The target is a DUF3006 domain-containing protein from Halobacteria.

Target sequence: MSTETYRGVLDRFEGDLAVVLLEQDAKTVDDIAVEREKLPSEGHHRDAIFTVELENDTLKNITYRPQETTTRSDEAQSRFDQLSERPQNNDDQ

Starting nanobody, numbered sequentially along the chain: EVQLVESGGGLVQTGDSLRLSCAASGSTDGIDLMAWFRQAPGKQRELVARVSGETDTYYADFAKVRFTISRDTAKQTVYLQMSSLRPEDTAVYYCAVLANIRLYWGQGTQVTVSS

Co-folded model of the target and the binder:
């Protein structure tokens, strides 16, 4: 009935097809394929983040999210830092 | 849901021809594109050829002269006619189908070209 919205992560290209992983609650829940020409050109790089709108398994819209791409990289680095051998007493409330 | 069954692979000699077939079944309405990919040992999977609609084809550079992709829409079957085969064509060949946003893969069929 309604449009479903997902966070999408570019995984790879298969020829002219972009494979985009759909995430919900920080988990990959699906994957879709989008022809290269329908993918925003700013997101033609690995780990690019998108907002993906689907209506009845039809791609309604796909929008590149530069801020979320940067934030995801920062979050991945922060998880590595938390696992480091140096859990120091800085202002990490 | 689409199921893909590949056939026609085998062991052949350099210079031989071989025809691969891939039949799509299940929910085949809405198939936009059918394609062949291949993966040689230790290499990344690469596009060989694709057909959109009935006649809109694209070929990788290595395939342009020696390979022909075709589609039988009544049978929802895609073919890859390979001629003048060379040892470097040795790979597992995969059928792929794009139906709307869903990319389906076959199990692969081995093609081995001996010198």

All structures and binding effects described here are computed predictions, not measurements.

## Variant 1: Asp56 to Ser

Binder Asp56, in CDR2, has no lasting contact with the target. Does mutating it to Ser matter?

Result: Predicted binding is reduced. Ser56 makes no lasting contact either, so the contacts do not explain the loss. The starting nanobody remains the parent sequence, the best so far and the basis for the next variant.

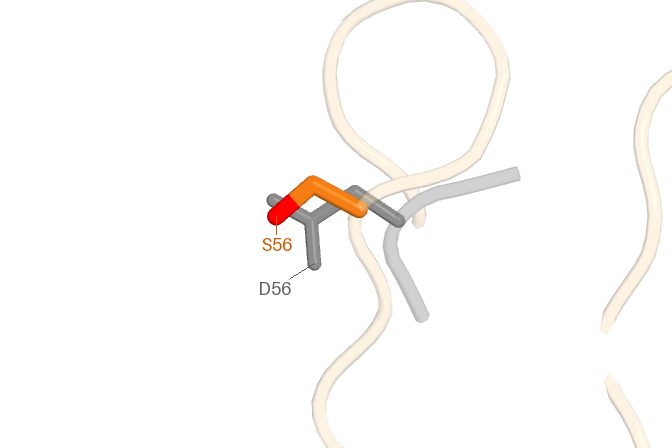
Asp56 to Ser, with the old side chain gray and the new one orange; target residues, blue in close-ups, are too distant to appear here. Dashes in these pictures mark polar contacts in a single prediction; some don't hold up in repeat predictions, and the text doesn't count them.

## Variant 2: Arg102 to Asp

In CDR3, binder Arg102 forms salt bridges with target Asp30 and Asp57 and hydrogen-bonds to the Asp31 backbone. What does reversing its charge with Asp do?

Result: Predicted binding is greatly reduced, and no reliable complex emerges. The target's aspartates probably repel the new carboxylate.

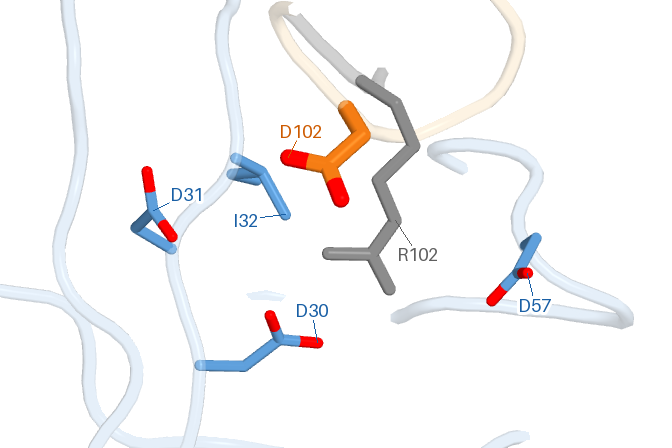
Arg102 to Asp, overlaid on the parent pose, with target Asp30, Asp31, Ile32 and Asp57.

## Variant 3: Tyr58 to Lys

Binder Tyr58, in CDR2, does not consistently touch the target. What happens with Lys there?

Result: Predicted binding is improved. Lys58 forms a salt bridge with target Glu37, suggesting that a flexible, positive side chain suits this acidic surface. The mutation joins the parent sequence.

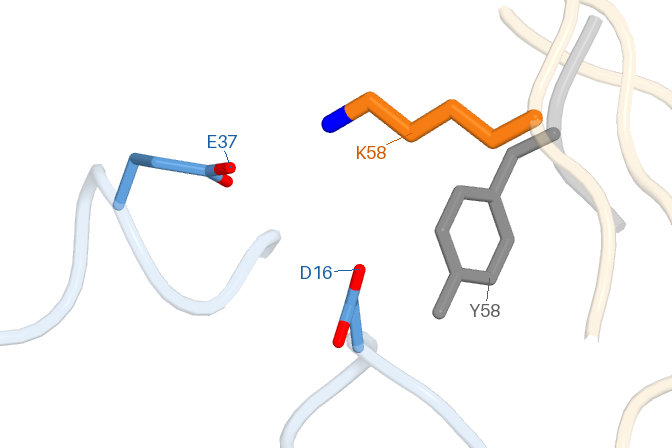
Tyr58 to Lys, with target Asp16 and Glu37.

## Variant 4: Arg102 to Asn

Can neutral Asn replace binder Arg102, the partner of target Asp30, Asp31 and Asp57?

Result: The variant is predicted to bind worse. The nanobody sits differently, with Asn102 only grazing target Arg72 and Ala76. The lost salt bridges may have helped set the original orientation.

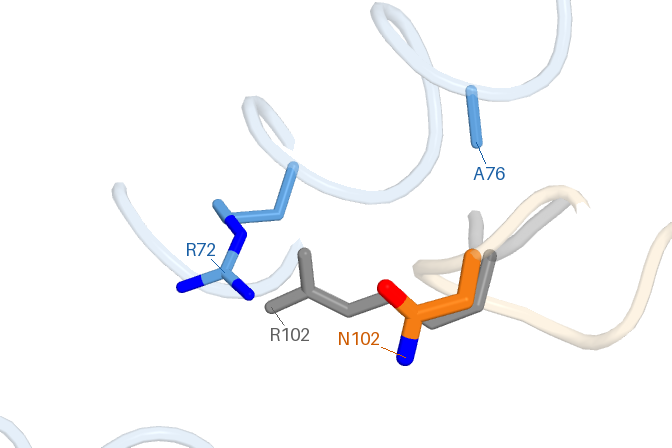
Arg102 to Asn, with the parent overlaid on the variant's pose, near target Arg72 and Ala76.

## Variant 5: Leu103 to Trp

Binder Leu103, in CDR3, rests against target Glu14, Leu17 and Ala33. How does the larger Trp fare?

Result: The predicted effect is strongly negative, leaving the nanobody's placement uncertain. The indole ring is probably too bulky to fit against these target strands.

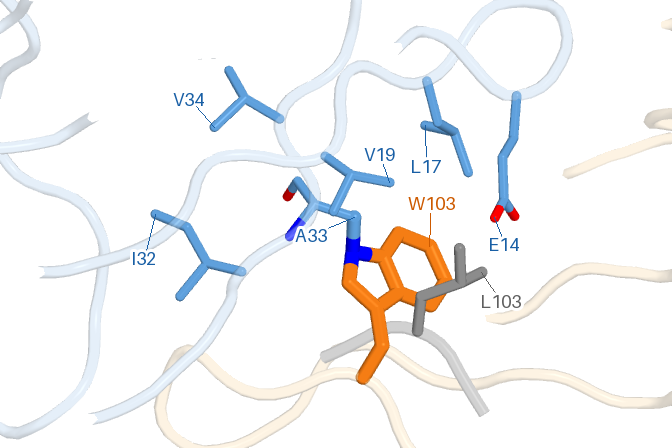
Leu103 to Trp, with target residues including Glu14, Leu17 and Ala33.

## Variant 6: Leu98 to Ala, Asn100 to Gly, Arg102 to Asn

In the binder's CDR3, Leu98 touches target Ala33, Asn100 hydrogen-bonds to the target Asp57 backbone, and Arg102 pairs with target Asp30 and Asp57. What if they shrink to Ala, Gly and Asn, respectively?

Result: Predicted binding is sharply reduced, with no dependable binding mode. The mutations plausibly strip away both packing and polar contacts. Asn102 is unfavorable alone, but the effects of the other two cannot be separated.

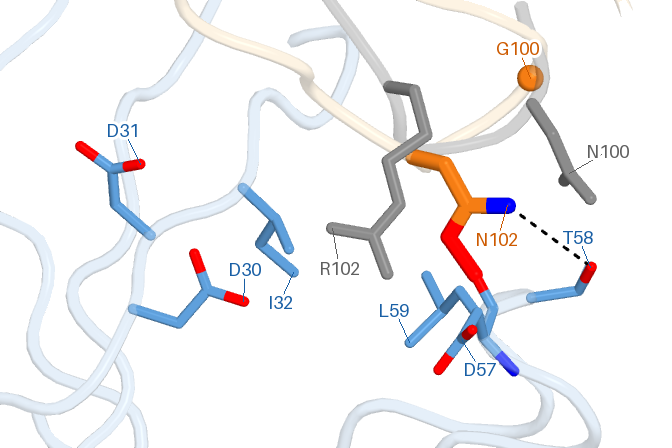
Arg102 to Asn and Asn100 to Gly, with target residues including Asp30, Asp31 and Asp57.

## Variant 7: Leu98 to Met

Binder Leu98 lies against target Ala33. Does the longer, more flexible Met suit that spot?

Result: This variant is predicted to bind far worse and cannot be placed reliably. Met is also nonpolar, so the shape of Leu may be what counts.

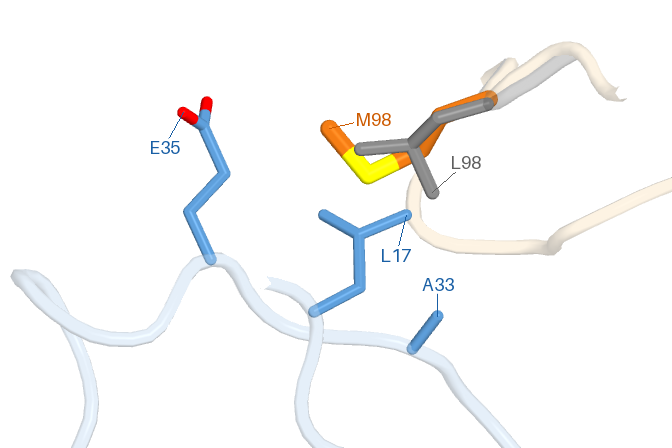
Leu98 to Met, overlaid on the parent pose, with target Leu17, Ala33 and Glu35.

## Variant 8: Leu98 to Ile

What if binder Leu98, beside target Ala33, becomes its isomer Ile?

Result: Predicted binding is again greatly reduced, and the complex is poorly defined. Ile branches closer to the backbone, which may disturb the fit or the conformation of CDR3.

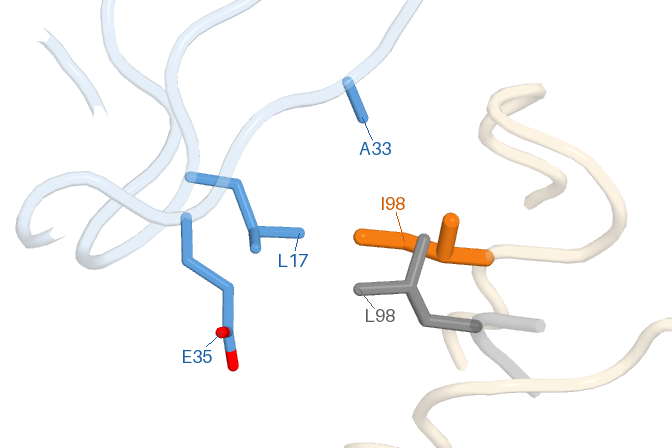
Leu98 to Ile, with target Leu17, Ala33 and Glu35.

## Variant 9: Leu98 to Phe, Arg102 to Trp, Leu103 to Arg

Binder Leu98 and Leu103 both touch target Ala33, while Arg102 reaches target Asp30 and Asp57. What comes of introducing Phe98, Trp102 and Arg103 together?

Result: The predicted effect is strongly negative, with no trustworthy arrangement of the two proteins. Added bulk, lost salt bridges and a charge on a nonpolar patch could each contribute.

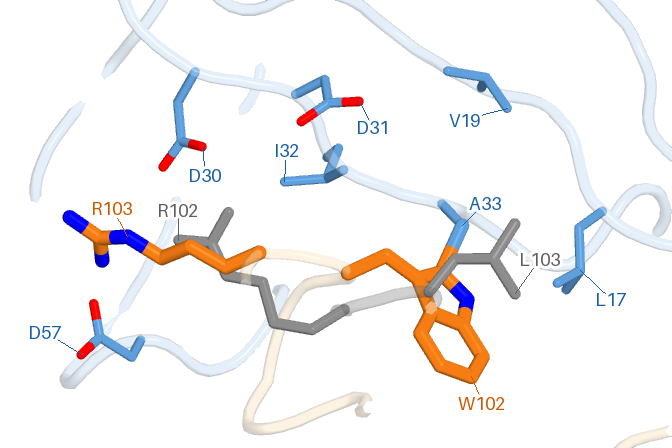
Arg102 to Trp and Leu103 to Arg, with target residues including Leu17, Asp30, Ala33 and Asp57.

## Variant 10: Arg50 to Ile

In the parent sequence, Arg50 of CDR2 forms a salt bridge with target Glu35. How does nonpolar Ile compare?

Result: The nanobody is predicted to bind much worse, and its position is unresolved. Ile probably leaves the nearby acidic residues without a polar partner.

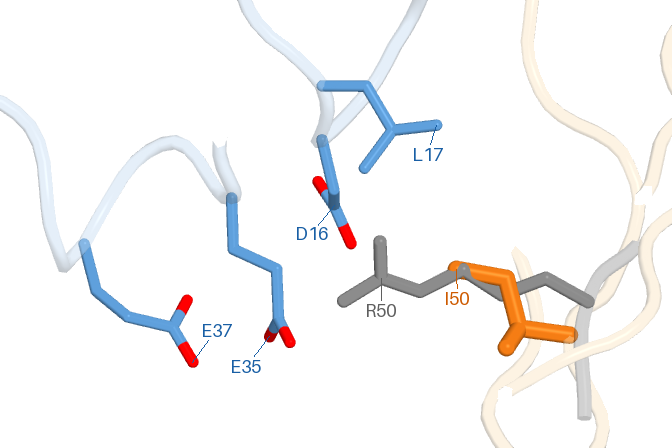
Arg50 to Ile, with target Asp16, Leu17, Glu35 and Glu37.

## Variant 11: Asp29 to Ser, Arg50 to His, Asn100 to Gln

Binder Asp29, in CDR1, has no regular target contact, Arg50 pairs with target Glu35, and Asn100 bonds to the target Asp57 backbone. What if they become Ser, His and Gln, respectively?

Result: Predicted binding is improved, and all three mutations enter the parent sequence. His50 hydrogen-bonds to target Asp16, Gln100 lies against target Asp57 and hydrogen-bonds to Thr58, and Ser29 still lacks a partner. Binder Leu47 and Lys58 also gain contacts with target Gly15 and Asp16, respectively. The new hydrogen bonds may help, but no single mutation can be credited.

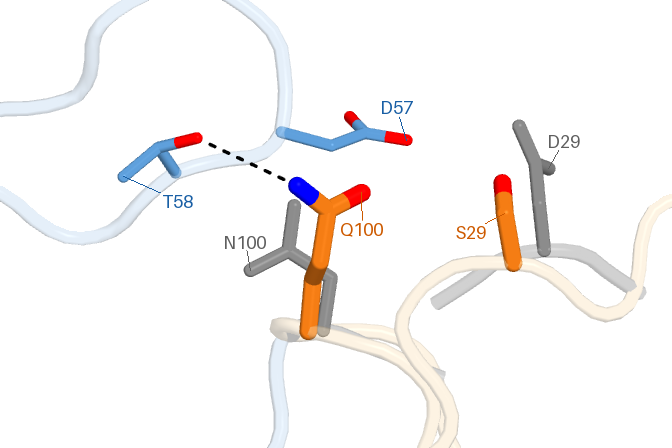
Asn100 to Gln and Asp29 to Ser, with target Asp57 and Thr58.

## Variant 12: Leu103 to Phe

Binder Leu103 now sits on target Leu17 and Ala33. What is the effect of Phe, an aromatic smaller than Trp?

Result: Predicted binding is greatly reduced, without a convincing complex. As with Trp, a rigid ring seems a poor fit for the space Leu fills.

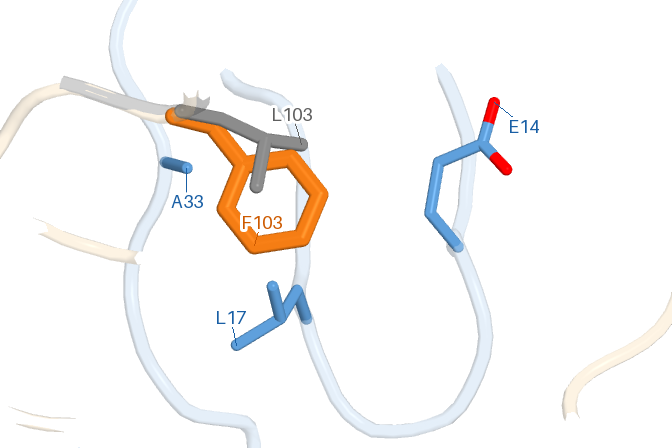
Leu103 to Phe, overlaid on the parent pose, with target Glu14, Leu17 and Ala33.

## Variant 13: Arg102 to Ser

Binder Arg102 still engages target Asp30, Asp31 and Asp57. What does the small, polar Ser do in its place?

Result: Predicted binding is essentially unchanged, and the parent sequence keeps Arg. The nanobody adopts another pose, where Ser102 just brushes target Asp47 and Ala76. Arg thus seems to specify the binding mode, though the contacts do not explain why Ser is tolerated when Asn, in an earlier parent sequence, is not.

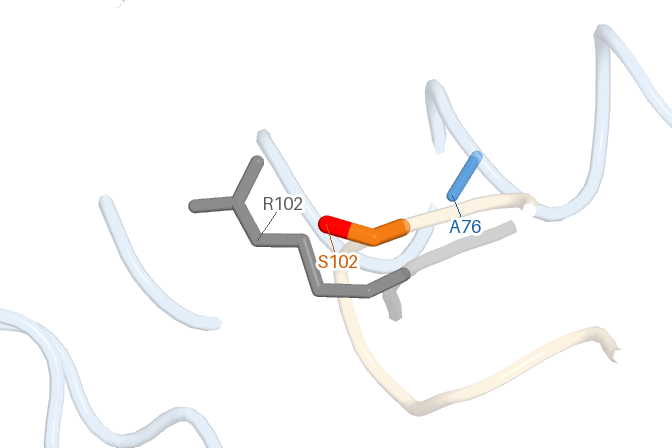
Arg102 to Ser, with the parent overlaid on the variant's pose, near target Ala76.

## Variant 14: Ile101 to Val

Binder Ile101, in CDR3, nestles among target Ile32, Leu54, Asp57 and Leu59, and its backbone hydrogen-bonds to that of Ala33. What follows from trimming it to Val?

Result: The predicted effect is positive, and Val101 is carried forward. It loses Leu54 but keeps the other contacts and adds a backbone hydrogen bond with target Asp57, against which binder Arg102 now also packs. The smaller side chain may let the loop settle closer.

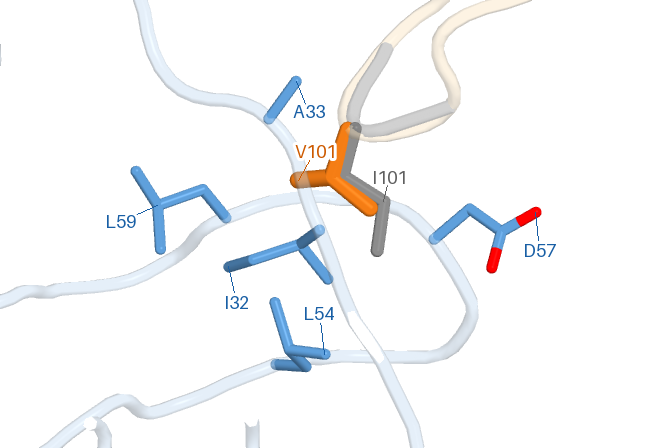
Ile101 to Val, with target Ile32, Ala33, Leu54, Asp57 and Leu59.

## Variant 15: Leu33 to Val, Ser52 to Asp, Leu103 to Tyr

Binder Leu33 in CDR1 contacts target Leu17, Ser52 in CDR2 skims target Glu35, and Leu103 covers target Leu17 and Ala33. How do Val33, Asp52 and Tyr103 fare together?

Result: The variant is predicted to bind far worse, with no well-defined placement. Tyr103 is a suspect, given the other aromatics tried there, but a shorter Val33 or an acid near target Glu35 could also hurt.

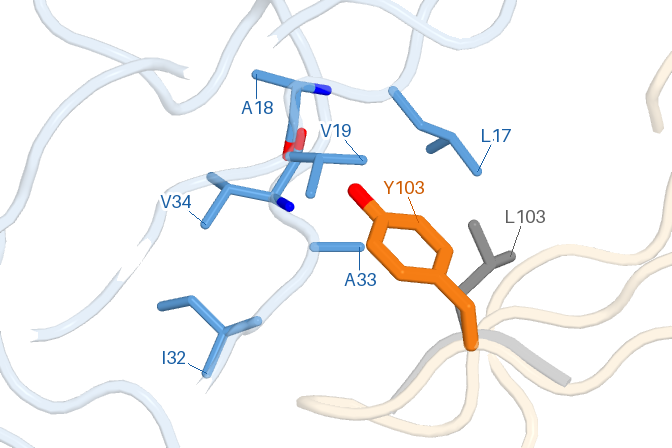
Leu103 to Tyr, overlaid on the parent pose, with target residues including Leu17, Val19 and Ala33.

## Variant 16: His50 to Leu

Binder His50 hydrogen-bonds to target Asp16. What changes when it becomes Leu?

Result: Predicted binding is reduced, so His stays. Leu50 touches Asp16 but its side chain cannot hydrogen-bond, which, together with the Ile result, suggests a preference for polarity here.

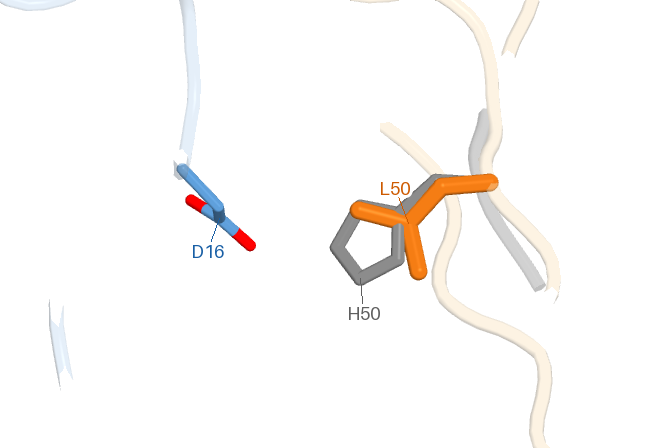
His50 to Leu, with target Asp16.

## Which design is best overall?

Variant 14 is predicted to bind far better than the starting nanobody, with a confidently modelled interface. It carries Asp29 to Ser, Arg50 to His, Tyr58 to Lys, Asn100 to Gln and Ile101 to Val.

Final sequence: EVQLVESGGGLVQTGDSLRLSCAASGSTSGIDLMAWFRQAPGKQRELVAHVSGETDTKYADFAKVRFTISRDTAKQTVYLQMSSLRPEDTAVYYCAVLAQVRLYWGQGTQVTVSS

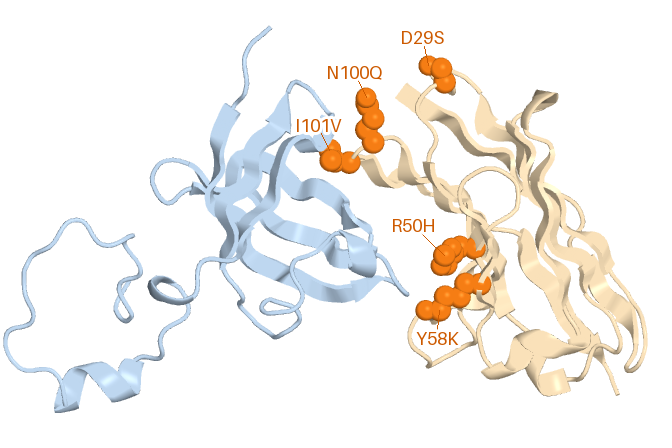
The final complex, with the target pale blue, the binder pale orange and side chains that differ from the start as orange spheres.

## What does this target want from a binder?

The predictions favor a CDR3 with closely fitted aliphatic side chains: Leu98 on target Ala33, Leu103 on target Leu17 and Ala33, and a compact Val101 against target Ile32 and Leu59, its backbone bonded to Ala33 and Asp57.

Around this core, they favor positive or hydrogen-bonding partners for an acidic surface. Binder Arg102 pairs with target Asp30 and Asp57, binder His50 and Lys58 both engage target Asp16, and binder Gln100 reaches target Thr58. Framework residues Phe37, Arg45, Leu47 and Trp105 cover target Glu14 and Gly15, although no variant tests them.

The predictions disfavor aromatics at binder position 103, even conservative replacements of Leu98, nonpolar Ile or Leu at 50, and an acid at 102, where small neutral residues shift the pose with no predicted gain.